Nanobody mutations against Edwardsiella tarda aryl-sulfate sulfotransferase

Target, aryl-sulfate sulfotransferase from Edwardsiella tarda (possibly one domain): MCTVFSGQNPFNYTSSARSVRICGHVTSIRLENKFWQILESLAISQNKTLGQFISKLYMEALDNNIDMKNFSSLLRCSCLIHLENRVDQVNAA

Starting nanobody, numbered sequentially rather than by an antibody scheme: QLQLVESGGGLVQAGGSMRLSCAASRNSELYYVGWHRQAPGKQRELVAKILFTTTNYADSVKGRFTISRDNTKNTVYLQMNSLKVEDTAVYYCAAVSLLTGALYWGQGTQVTVSS

All structures here were modeled, so every effect on binding is a prediction, not a measurement.

Round 1. The binder's Glu29 was mutated to Asp in CDR1, and Val96 to Ala in CDR3. Glu29 had no consistent partner, while Val96 rested against the target's Val90. Predicted affinity fell sharply relative to the starting design, and the complex could not be modeled reliably. Shortening Val96 may have removed useful hydrophobic surface, but either mutation could have been responsible.

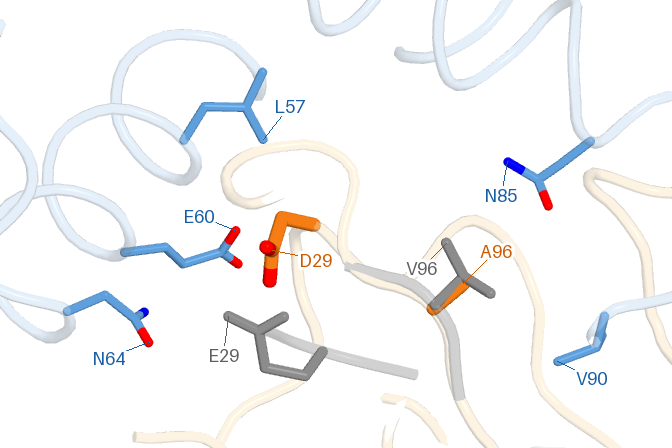
Glu29 to Asp and Val96 to Ala, overlaid on the earlier pose, with old side chains gray, new ones orange and target residues, including Glu60 and Val90, blue. Here and below, any dashes link polar atoms that lie close in one sampled model; the description keeps to bonds found in a majority of the models.

Round 2. Val96, the binder's contact with target Val90, was changed alone to Tyr. Predicted affinity fell. No dependable binding arrangement emerged, though a long aromatic side chain plausibly fitted poorly where compact valine had sat.

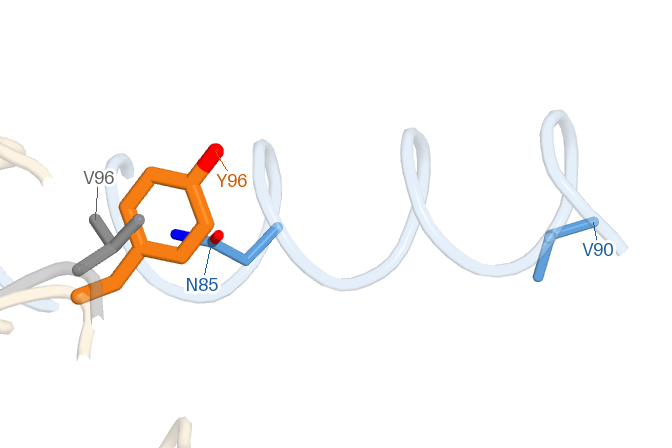
Val96 to Tyr, with target Asn85 and Val90.

Round 3. Ser28 to Asn in CDR1 was paired with Leu99 to His in CDR3. Ser28 had hydrogen-bonded to target Glu60, and Leu99 had nestled among target Leu57, Glu60, Ala61, Ile66 and Leu74. The pair brought a fall in predicted affinity and left the binder's placement uncertain. Polar histidine may have suited that largely hydrophobic patch poorly, although its effect could not be separated from that of Asn28.

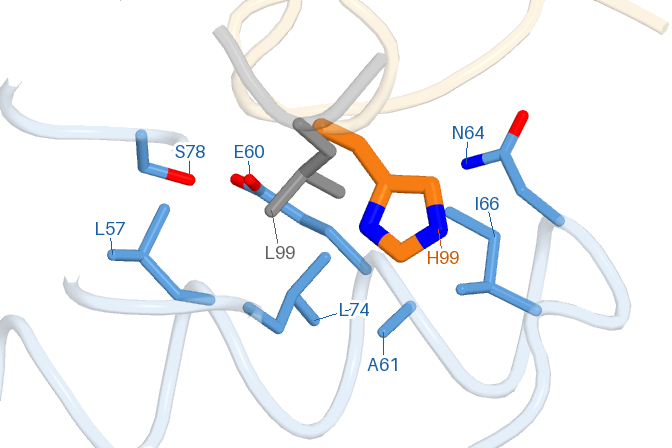
Leu99 to His, overlaid on the earlier pose, with target Leu57, Glu60, Ala61, Ile66 and Leu74.

Round 4. The mutation was Gly101 to Glu, at a CDR3 position that only grazed target Ile81. Predicted affinity fell, and the new contacts could not be established. Glutamate may have put a charge beside a nonpolar side chain, or the loop may have needed glycine's backbone freedom.

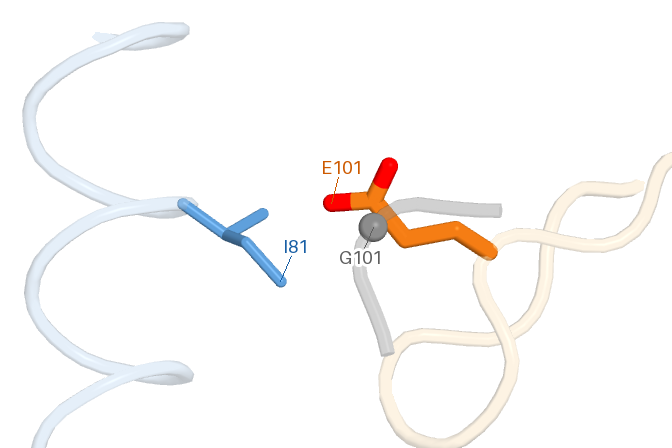
Gly101 to Glu, with target Ile81.

Round 5. This round combined Arg26 to Pro in CDR1 with Leu98 to Lys in CDR3. Arg26 had touched target Asp63, while Leu98 lay against target Ser78 and His82 and hydrogen-bonded to Ser78 through its backbone. A steep fall in predicted affinity followed, with no trustworthy model of the complex. Proline restricts a loop and lysine is costly to bury, so either could have contributed.

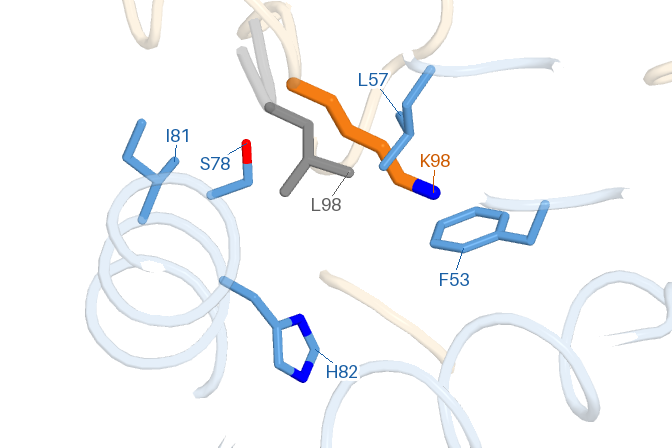
Leu98 to Lys, overlaid on the earlier pose, with target Leu57, Ser78, Ile81 and His82.

Round 6. Tyr31 to Trp in CDR1 came with Thr53 to Phe in CDR2. Tyr31 had leaned on target Gln46 and Phe53, and the binder's Thr53 on target Ser45. Predicted affinity fell a long way, and the binding mode became unclear. Both mutations added bulk near the same target helix, suggesting crowding by one or both.

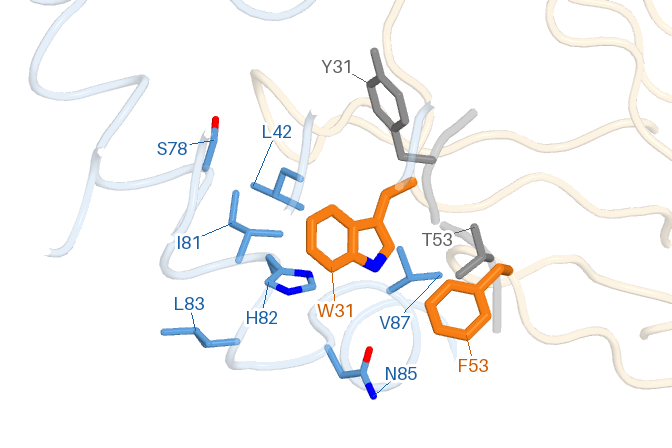
Tyr31 to Trp and Thr53 to Phe, with target residues including Leu42, Ile81, His82 and Asn85.

Round 7. The binder's Val96, still next to target Val90, was mutated to Ser. Predicted affinity fell sharply. The variant could not be placed with confidence, but the result suggested that a small polar group could not replace valine's nonpolar branches. The starting design remained the current lead.

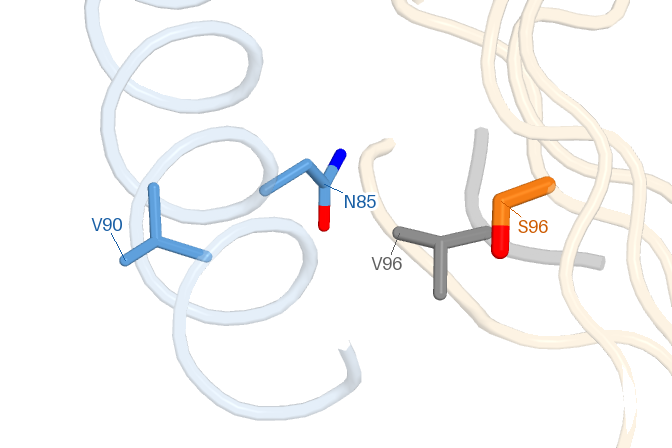
Val96 to Ser, with target Asn85 and Val90.

Round 8. Thr54 to Leu in CDR2 was combined with Leu99 to Ile in CDR3. Thr54 had no regular target contact, whereas Leu99 occupied the patch formed by target Leu57, Glu60, Ala61, Ile66 and Leu74. Predicted affinity rose, and both mutations entered the current lead. The binder shifted, with the backbone of Leu54 hydrogen-bonding to target Gln89 and Ile99 keeping the patch except for Ile66. Binder Asn27 reached target Met59 and Asp63, and Tyr32 bonded to the backbone of target His82, while Leu98 lost its packing against target Ser78. Isoleucine probably preserved the hydrophobic fit as the interface resettled, but neither mutation could be credited alone.

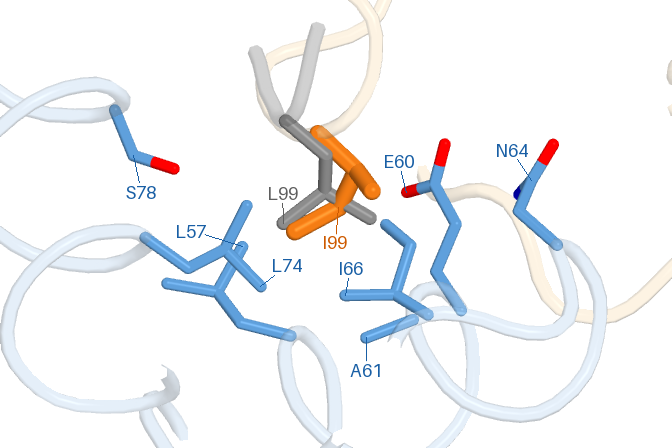
Leu99 to Ile, with target Leu57, Glu60, Ala61, Ile66 and Leu74.

Round 9. Asn27 to Arg altered a CDR1 residue that touched target Met59 and Asp63 and hydrogen-bonded to the latter. Against the current lead, predicted affinity fell. Arginine kept the Met59 contact and formed both a salt bridge and a backbone hydrogen bond with Asp63, so the contacts did not explain the loss. Immobilizing a long, flexible side chain may have cost more than the charge pair returned.

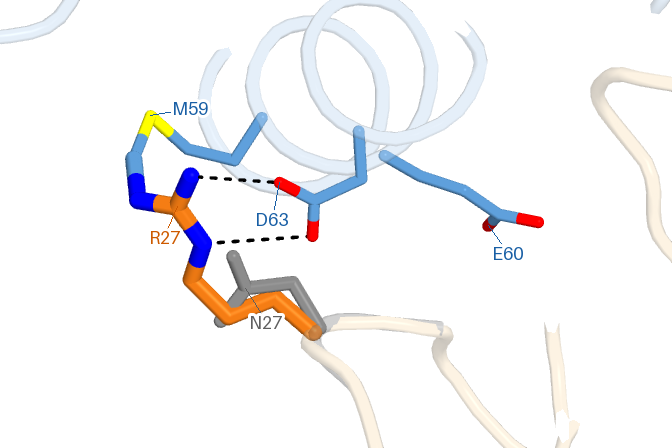
Asn27 to Arg, with target Met59, Glu60 and Asp63.

Round 10. The binder's Val96, which by now only brushed target Ile81 and Asn85, was mutated to Trp. The result was a fall in predicted affinity. Tryptophan settled against Ile81, and binder Leu98 regained its packing with target Ser78 but left Leu57. Binder Tyr32 also lost its bond to the target's His82 backbone, and Leu51 parted from target Arg86. The large ring seemed to gain its contact by disturbing others.

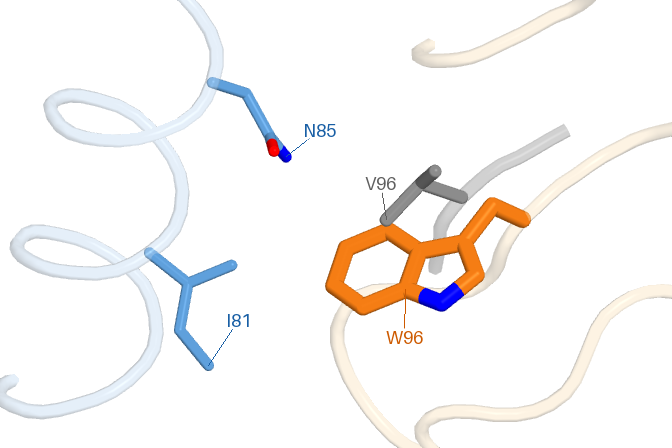
Val96 to Trp, with target Ile81 and Asn85.

Round 11. Tyr31 to Glu replaced the CDR1 ring lying against target Gln46 and Phe53. Predicted affinity fell steeply, and no convincing complex was obtained. A carboxylate probably could not supply the broad packing surface that tyrosine had offered the target's phenylalanine.

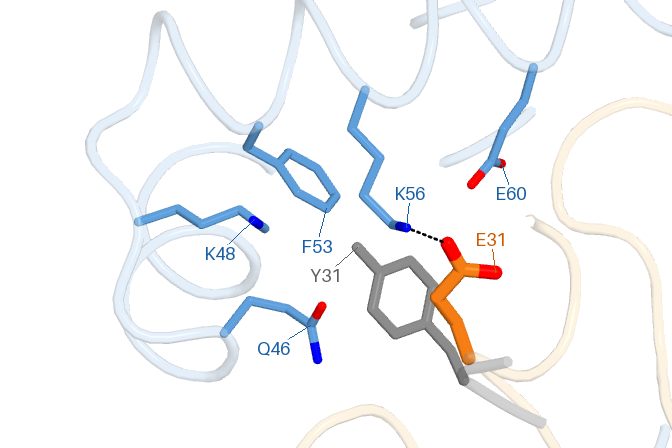
Tyr31 to Glu, with target Gln46, Lys48, Phe53 and Lys56.

Round 12. Phe52 to Lys in CDR2 accompanied Val96 to Glu in CDR3. Phe52 had sat among target Leu42, Gln46, Phe53 and His82, while Val96 made glancing contact with target Ile81 and Asn85. There was a large fall in predicted affinity, and the binder's position was unresolved. Losing the well-surrounded ring was a plausible cause, but both mutations exchanged a hydrophobic residue for a charged one.

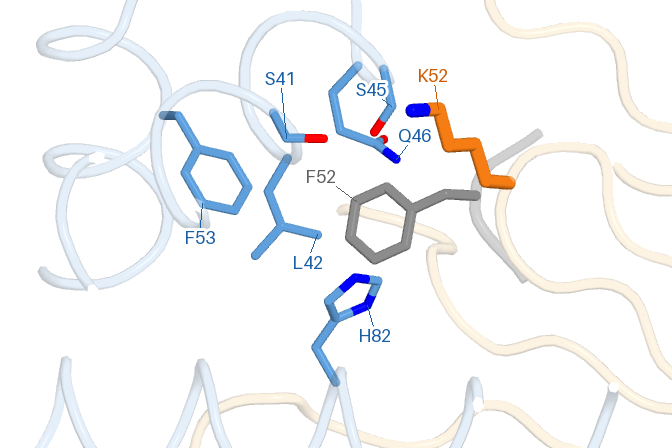
Phe52 to Lys, with target Leu42, Gln46, Phe53 and His82.

Round 13. Leu103 to Thr changed a CDR3 residue with no persistent target contact. Predicted affinity rose, making this variant the current lead. Threonine also stayed clear of the target, although binder Leu54 gained a contact with target Arg86. Any benefit was presumably indirect, perhaps through the way a smaller, more polar residue set the base of the loop.

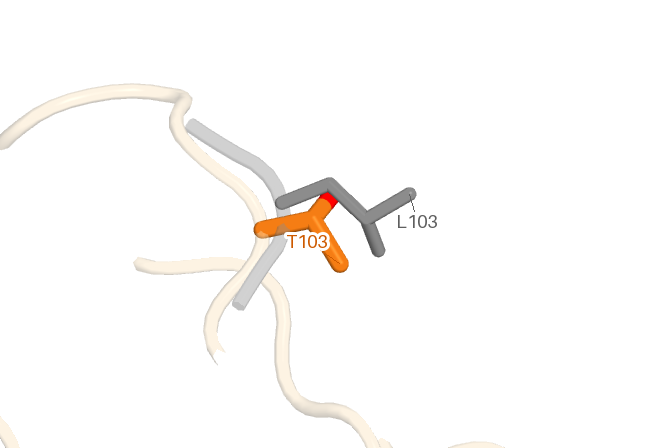
Leu103 to Thr, with no target residue near enough to be drawn.

Round 14. In CDR1, Tyr32, then resting on target Asn85, was mutated to Ile. Predicted affinity rose, and Ile32 was carried into the current lead. Isoleucine kept the Asn85 contact. Binder Leu54 lost its contact with target Arg86, and framework Arg69 was no longer close to target Lys48. Relief of repulsion between Arg69 and Lys48 may have helped, and the aromatic ring appeared dispensable here.

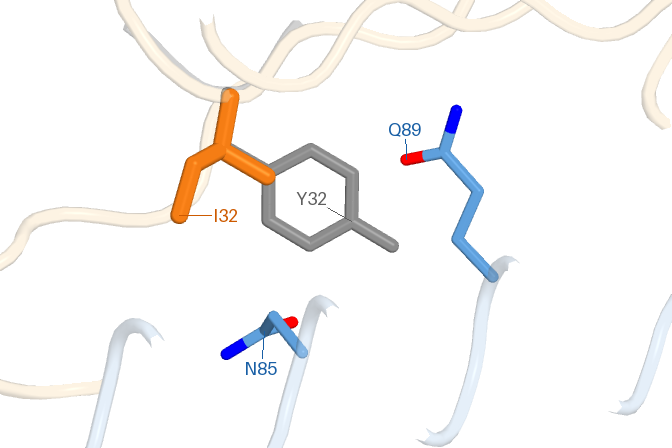
Tyr32 to Ile, with target Asn85 and Gln89.

Round 15. Ser97 to Lys replaced a CDR3 residue that hydrogen-bonded to target Glu60. Predicted affinity fell heavily. Lysine formed a salt bridge with Glu60 and both touched and hydrogen-bonded to target Asn64, but the binder moved. Its Leu30 met target Lys56, Leu57 and Glu60, while Asn27 lost its hold on target Met59 and Asp63. Making room for lysine probably displaced a more favorable CDR1 arrangement.

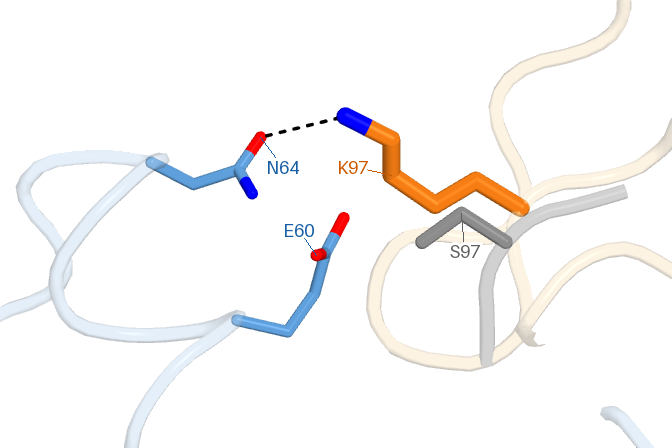
Ser97 to Lys, with target Glu60 and Asn64.

Round 16. The binder's Tyr31, still against target Gln46 and Phe53, was changed to Ile. Predicted affinity fell far below that of the current lead. Isoleucine kept both partners and added target Leu42, and binder Gln1, Arg26 and Glu29 gained contacts. However, binder Phe52 came away from target Gln46 and Phe53, and Asn56 stopped packing against target Gln89. Tyrosine may therefore have helped to seat the Phe52 ring as well as making contacts of its own.

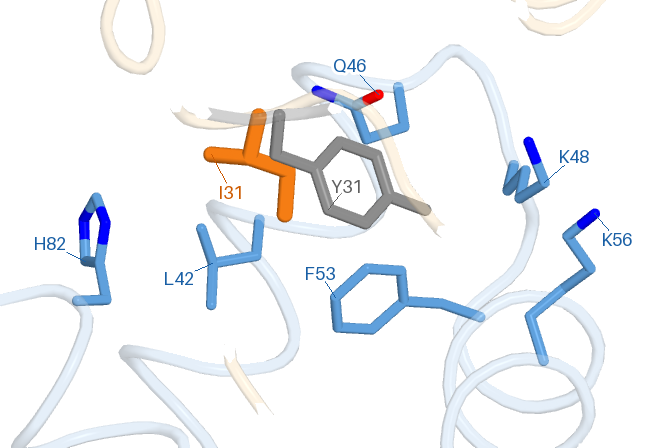
Tyr31 to Ile, with target Leu42, Gln46, Phe53 and His82.

Round 17. Tyr31 to Val put a smaller branched residue at the same binder position beside target Gln46 and Phe53. Predicted affinity again fell sharply. Valine touched target Leu42 and Gln46 but missed Phe53. Although binder Arg26 and Glu29 gained contacts, Phe52 once more lost target Gln46 and Phe53, and Leu54 no longer lay against target Gln89. The repeated pattern suggested that hydrophobicity alone could not replace tyrosine's shape.

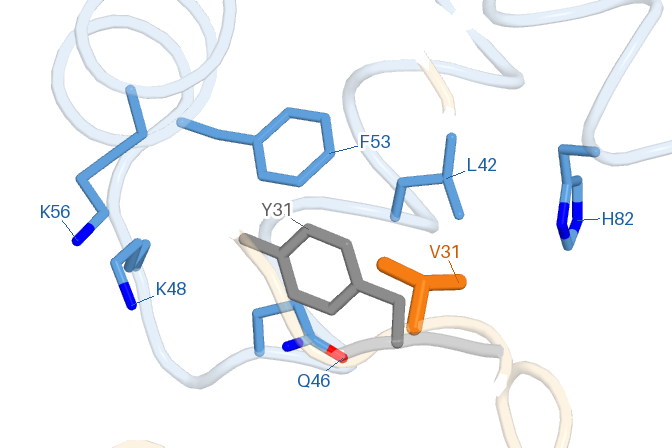
Tyr31 to Val, with target Leu42, Gln46, Phe53 and His82.

Round 18. Leu98 to Asn changed the CDR3 residue that contacted target Leu57, Ile81 and His82 and made a backbone hydrogen bond to target Ser78. The fall in predicted affinity was large, and no reliable bound structure emerged. Asparagine is close to leucine in size, so its polarity was the likelier problem on this mostly nonpolar surface.

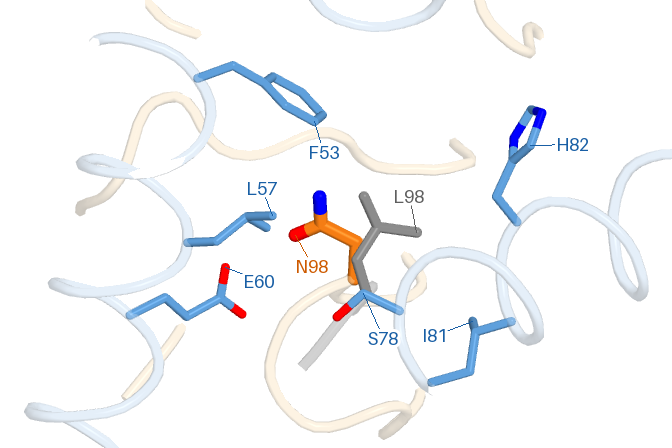
Leu98 to Asn, overlaid on the earlier pose, with target Leu57, Ser78, Ile81 and His82.

The best design overall came from round 14 and carried Tyr32 to Ile, Thr54 to Leu, Leu99 to Ile and Leu103 to Thr. Its predicted affinity was far above that of the starting nanobody, and its interface was modeled with confidence.

Final sequence: QLQLVESGGGLVQAGGSMRLSCAASRNSELYIVGWHRQAPGKQRELVAKILFTLTNYADSVKGRFTISRDNTKNTVYLQMNSLKVEDTAVYYCAAVSLITGATYWGQGTQVTVSS

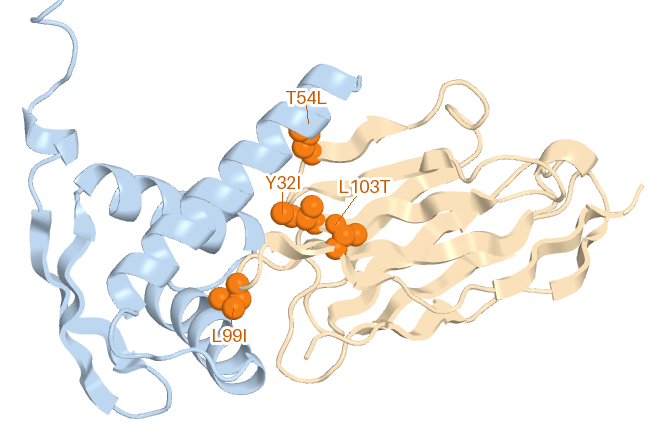
The whole final complex, with the target pale blue, the binder pale orange and side chains that differ from the start as orange spheres.

The predictions favored a binder built around two groups of largely nonpolar contacts. Aromatic Tyr31 and Phe52 covered target Gln46 and Phe53, with Phe52 extending to Leu42 and His82. Aliphatic Leu98 and Ile99 covered the surface formed by target Leu57, Ala61, Leu74, Ile81 and His82. Single mutations supported tyrosine at binder position 31 and leucine at 98, whereas positions 52 and 99 were changed only alongside others.

Around these, the models preferred short polar side chains facing the target's acidic residues: Asn27 at target Asp63 and Ser97 at target Glu60. They also favored compact, branched residues at binder positions 32, 96 and 103, namely isoleucine, valine and threonine. In the final model, binder Glu29 formed salt bridges with target Lys48 and Lys56, and binder Lys49, Leu54 and Asn56 gathered around target Gln89, though none of these was tested alone.

The changes to avoid, by these predictions, were polar or charged replacements in either nonpolar group, aliphatic substitutes for Tyr31, serine or large rings in place of Val96, and glutamate in place of Gly101. Long basic side chains at binder positions 27 and 97 were also disfavored, even though each formed a salt bridge with the target.